Designing a minibinder against a cupin superfamily protein

The surface the binder covers has two kinds of terrain: an extended stretch of loop, and a helical segment that lies near it in the fold. It belongs to a mannose-6-phosphate isomerase-like protein of the cupin superfamily, from Actinomycetes.

The target sequence, which may be one domain of the protein, is: MDKLPVDRSEVERFTLGADELTVLATSAQTGGAIFAVEIRMPPGGGVPVLHRHAPGEVYHVLAGEFSFYIGDGVSGAVRRVVAGVGDVVPLAGQTPHTIRNEGTTDAVAFVVHSPGAPMEGFSRAAAALAAAAGGTPAIEDVPRPRPAARHRDARPVRRGRHTPGQCRTVTTTLPKRSPESR

The starting binder, 66 residues long, is: MLTDEEIEEYAEEFLENPDDPKAIYRFSRVMIEVFPLISKGFGKISKSLFRAVKKFFKSYGIELEA

Every structure and outcome here is a computed view of the interface, and none comes from a laboratory. Each design is made from, and compared with, the best so far, which we call the parent sequence. At the outset, the binder cannot be placed on the target with confidence.

1. What does G61Q do, in the loop after the binder's third helix? The swap is predicted to be deleterious. Neither version has a reliable placement, so contacts cannot tell us why. Glycine allows backbone angles that glutamine adopts less easily, which may matter just after a helix. G61 stays.

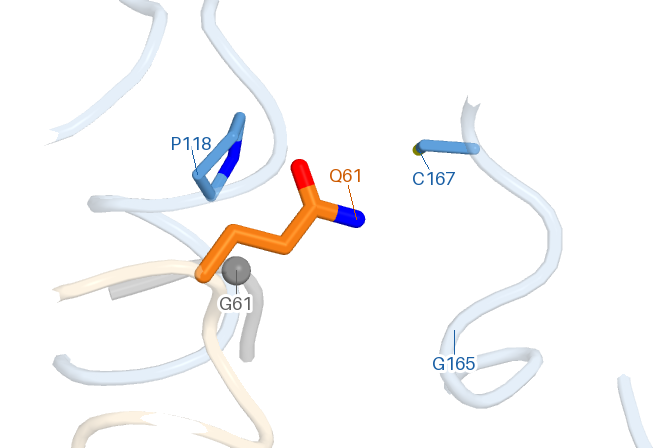
G61Q near target P118, G165 and C167, with the old side chain in gray, the new one in orange and target residues in blue. These views use one predicted model apiece and draw its polar contacts as dashes; a bond that most other predictions lack is treated as absent in the text.

2. How does the binder respond to I62L+E65M, further along that tail? The predicted effect is neutral. One swap reshapes a hydrophobic side chain and the other removes a negative charge, but the binder's position remains uncertain, and neither is kept.

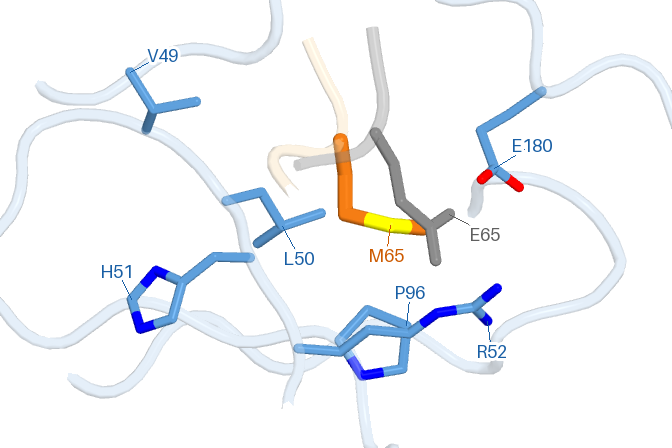
E65M with target V49, L50, H51, R52, P96 and E180.

3. What about I62M alone? This too is predicted to be neutral. Trading branched isoleucine for flexible methionine still yields no dependable binding geometry, so the parent sequence is unchanged.

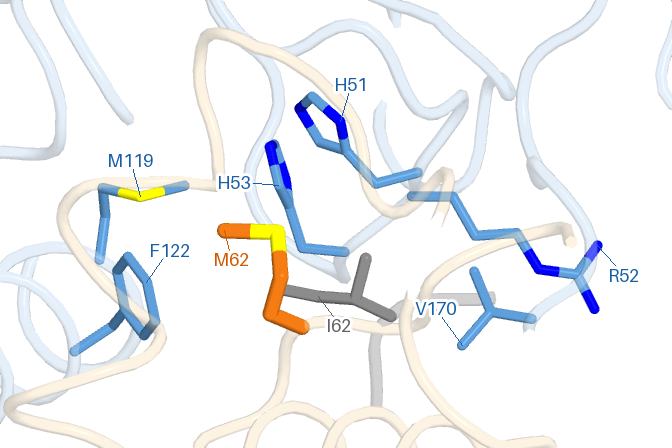
I62M with target H51, R52, H53, M119, F122 and V170.

4. What happens with S28R+M31Y, in the binder's second helix? The pair comes out neutral in the prediction. A long positive side chain and an aromatic ring both add bulk, yet the binder finds no settled place. Both swaps are dropped.

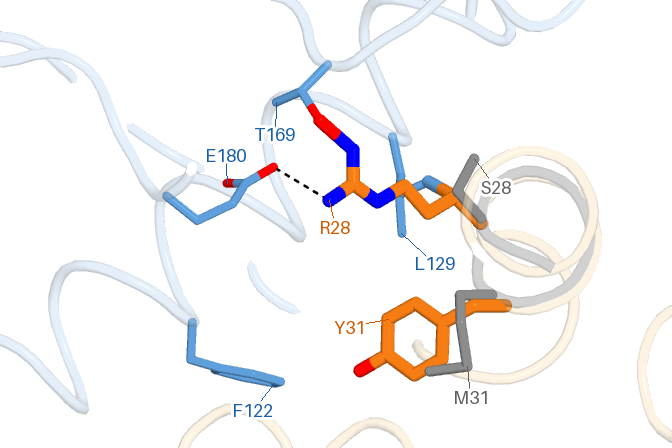
S28R+M31Y with target F122, L129, T169 and E180, the old binder overlaid on the new pose.

5. Back in the tail, what does E65L do? It is predicted to be beneficial. The binder now has a credible placement: L65 lies against target L50, H51, R52 and P96, and its backbone hydrogen-bonds to that of L50. Leucine plausibly suits the nonpolar parts of these residues and holds the two backbones together. Removing the charge may not be enough, since methionine here made no difference, although it came with I62L. E65L enters the parent sequence.

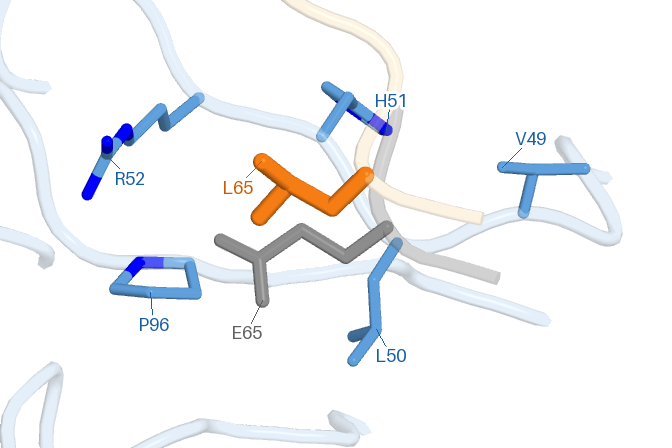
E65L with target V49, L50, H51, R52 and P96.

6. What follows from Y60H, at the end of the third helix? The prediction again is beneficial. Tyrosine touched target F122, A125 and P145, whereas histidine touches G121, F122 and A125. The binder shifts, bringing its F14 and F27 onto target L129 and its S28 onto A132, while its I32 leaves L129 and its S59 leaves P145. The smaller ring may let the binder sit more snugly along the target helix. H60 is carried forward.

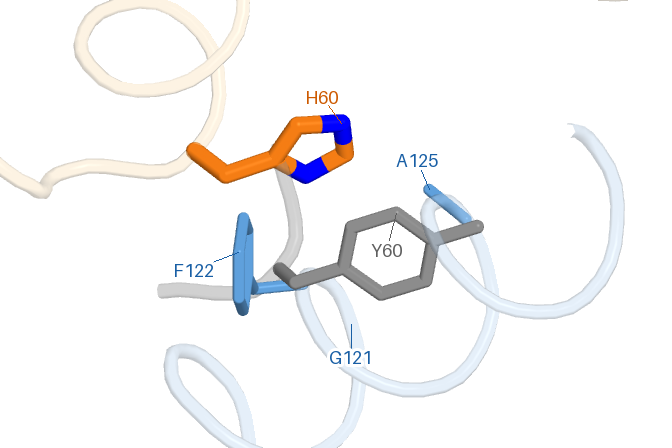
Y60H with target G121, F122 and A125, the old binder overlaid on the new pose.

7. How does D19K+I38M fare, with one swap in the loop after the first helix and one in the second helix? It is predicted to be strongly beneficial. Position 19 has no consistent contact with either charge. Position 38 moves from target G17 to V47 and P48, where an unbranched hydrophobic chain may reach more easily. As the binder shifts, its H60 lets go of A125 and gains a hydrogen bond to the backbone of target F122. M38 is the more visible explanation, but the swaps are not tested apart, and both are kept.

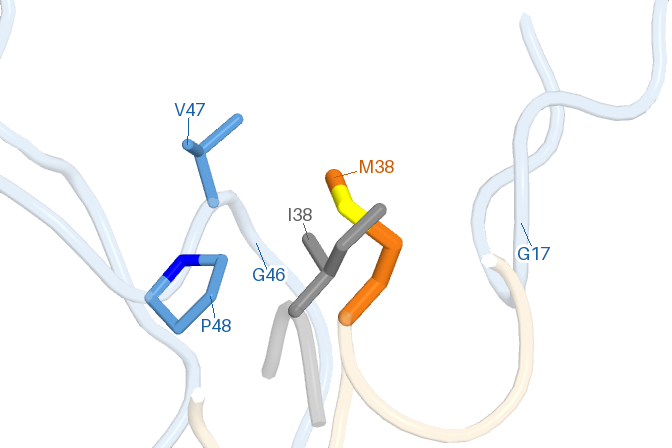
I38M with target G17, G46, V47 and P48.

8. What is the effect of F57Y+H60D, both in the third helix? The pair is predicted to be strongly deleterious. In the parent sequence, F57 and H60 both rest on target F122, and H60 also touches G121 and supplies that backbone hydrogen bond. After the swaps, the binder can no longer be placed reliably. An added hydroxyl and a short, charged carboxylate are probably poor partners for this nonpolar patch, though we cannot divide the blame. Neither is retained.

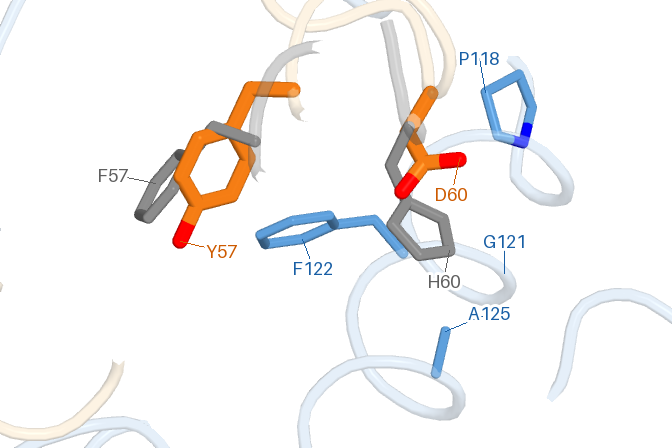
F57Y+H60D with target P118, G121, F122 and A125.

9. Where does Y25F+R51L+A66L take us, changing the second helix, the third helix and the last residue? The predicted result is strongly deleterious, and the binder adopts a different pose. Y25 touched target E140, but F25 has no lasting partner. Position 51 has none before or after. A66 grazed target V49 and L50, and L66 leans on V49. All three swaps increase hydrophobicity, which evidently does not guarantee a better fit, but the contacts single out no cause. The parent sequence stands.

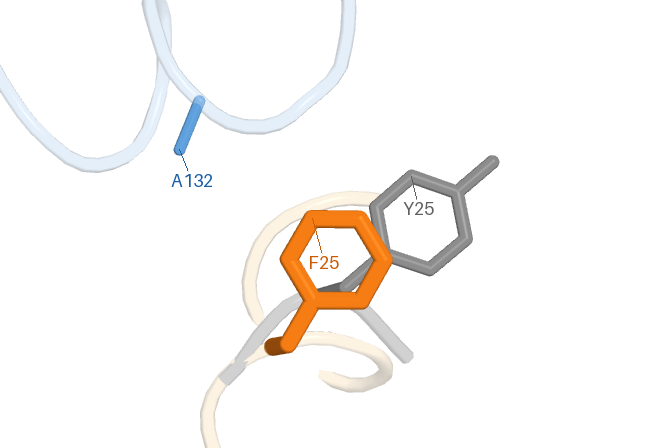
Y25F with target A132, the old binder overlaid on the new pose.

10. What does F42W+G43S bring to the loop after the second helix? This design is predicted to be beneficial. Tryptophan meets the same target residues as phenylalanine did, P48 and V49, and its broader ring may cover them more fully. Position 43 stays out of regular contact, though serine could restrain the loop. The pose also adjusts, bringing binder Y25 onto target P137. The swaps share the credit and both join the parent sequence.

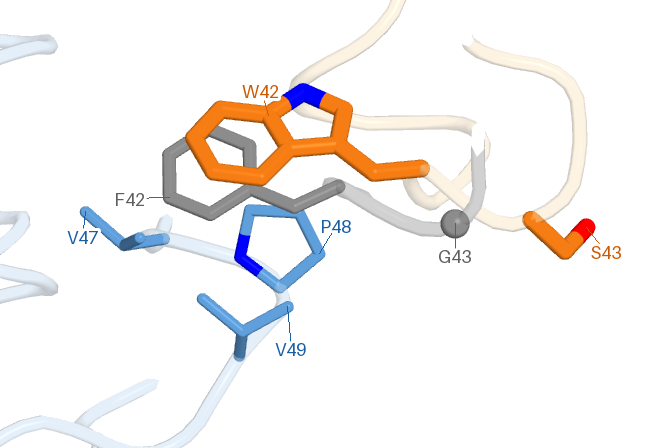
F42W+G43S with target V47, P48 and V49.

11. How about K22R+A66V, in the second helix and at the tail's tip? Together they are predicted to be deleterious. Position 22 trades target I139 for V142 and R144, and valine at 66 only brushes V49, where alanine now sits properly. With the shift, binder M38 loses V47, and binder R29 loses its hydrogen bonds to the backbone of target A132 and A133. An arginine beside R144 or a branched terminal residue might disturb the fit, but neither is isolated. Both are discarded.

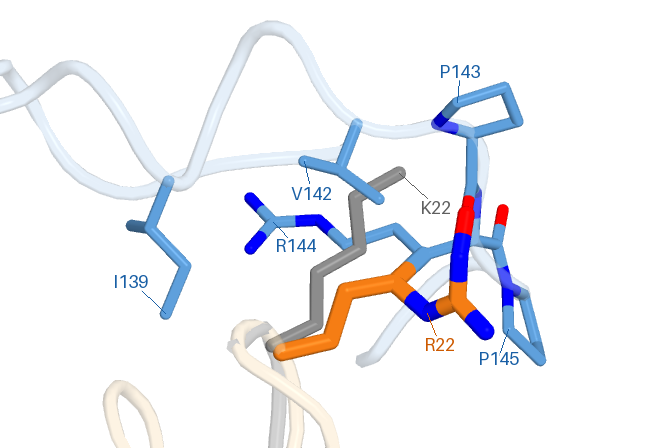
K22R with target I139, V142, P143, R144 and P145, the old binder overlaid on the new pose.

12. What comes of F14Y+S28G+I32A, across the first and second helices? The combination is predicted to be beneficial. Y14 keeps the contact F14 had with target L129. S28 lay against L129, A132 and A133, while G28 only skims L129 and A133, and A32 touches A133 more lightly than I32 did. The binder shifts and R29 again loses its hydrogen bonds, so these appear dispensable and are unlikely to explain the previous result alone. Smaller side chains may give the target helix room, but the contacts do not account for the gain. All three swaps are kept.

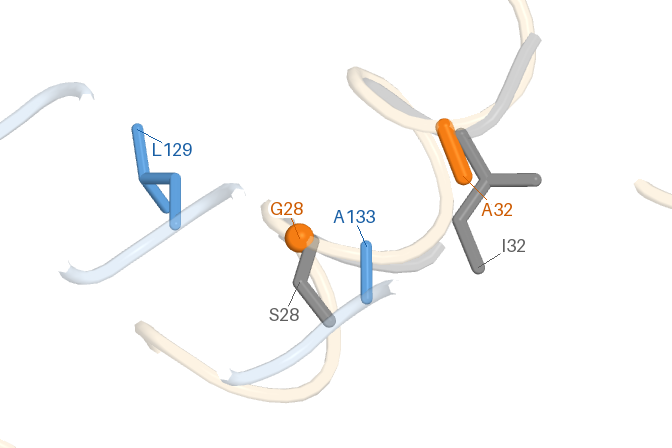
S28G+I32A with target L129 and A133, the old binder overlaid on the new pose.

13. What does M1G do at the binder's N terminus? Its predicted effect is neutral. The pose moves, but neither residue engages the target consistently, which fits a position outside the interface. M1 remains.

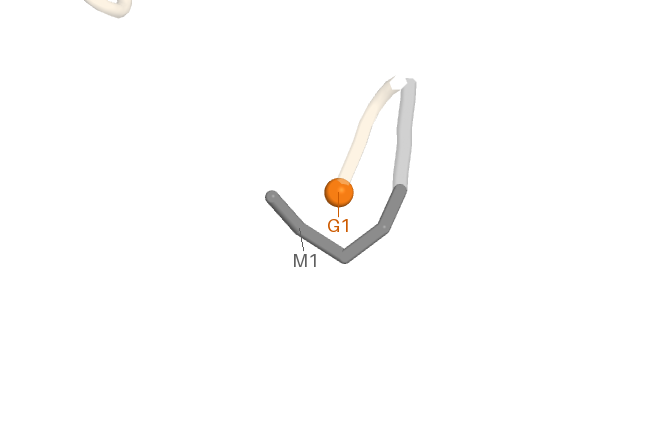
M1G, with no target residue near enough to draw and the old binder overlaid on the new pose.

14. And M1G+K40L, which adds a swap in the second helix? Neutral is again the prediction. The pose shifts, but neither position holds a target contact before or after, so the leucine seems to have nothing on the target to cover. The parent sequence is retained.

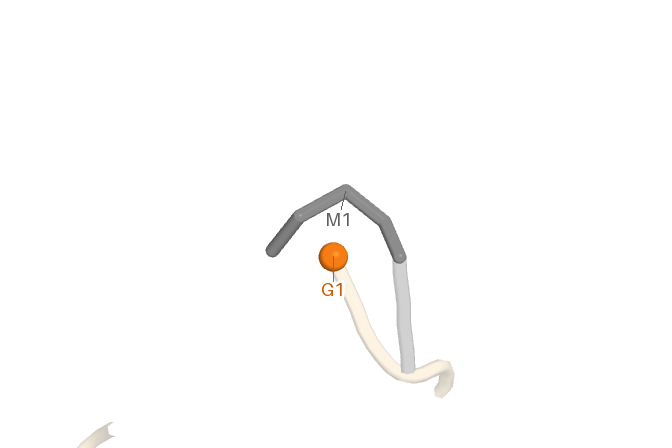
M1G, with the old binder overlaid on the new pose and no target residue within drawing range.

15. What does M1G+Y25K+K44A do, at the terminus, the second helix and the following loop? It is predicted to be neutral, with some movement of the pose. Positions 1 and 44 make no sustained contact, and lysine at 25 grazes target A132 just as tyrosine did. In this setting, position 25 apparently does not need a ring. None of the swaps is kept.

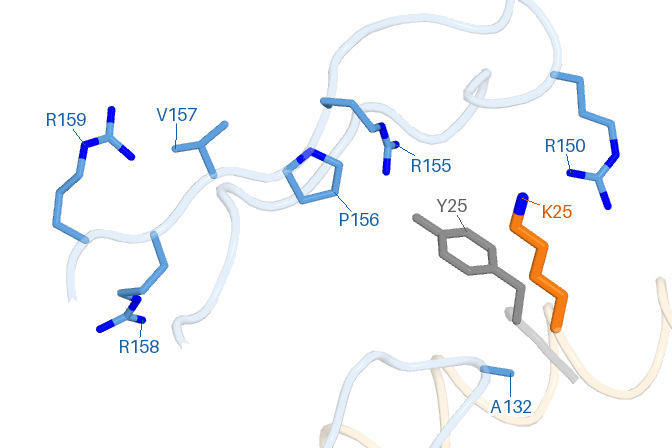
Y25K with target A132, R150 and R155 through R159.

The best overall is design 12, which carries F14Y+D19K+S28G+I32A+I38M+F42W+G43S+Y60H+E65L. It is predicted to be far better than the start and has a confidently modelled interface.

Its sequence is: MLTDEEIEEYAEEYLENPKDPKAIYRFGRVMAEVFPLMSKGWSKISKSLFRAVKKFFKSHGIELLA

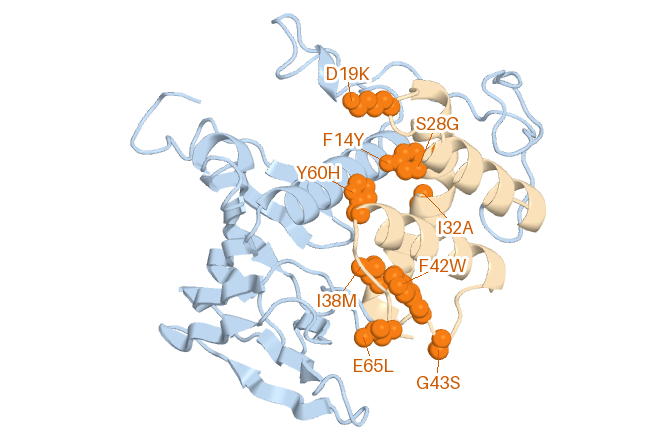
The final complex, with the target in pale blue, the binder in pale orange and side chains that differ from the start as orange spheres.

So what does this target want from a binder? Along its loop, the predictions favor hydrophobic side chains supported by backbone pairing. Binder L65 covers target L50, H51, R52 and P96, while the backbones of L65 and E63 hydrogen-bond to those of L50 and R52. Binder M38 covers V47 and P48 and makes a backbone hydrogen bond to R100. A broad ring, W42, spans P48 and V49, with L64 and A66 also on V49. Binder I62 bridges the two regions by touching target H51, H53, M119 and F122.

On the target helix, the predictions favor aromatic and nonpolar cover. Binder F56, F57 and H60 gather around F122, with the compact histidine also hydrogen-bonding to its backbone. Binder Y14, F27, M31 and F56 surround L129, F35 meets A130 and G17, and small residues at 28 and 32 are accommodated near A133. Of the retained swaps, only E65L and Y60H were tested alone, so the others are less certain individually.

The predictions argue against adding a hydroxyl and a negative charge together beside target F122, and against glutamine in place of binder G61. Both designs that enlarge A66 also fare worse, though other swaps accompany it. The changes tried at binder positions 1, 40 and 44, which lack regular contact with the target, bring no predicted gain.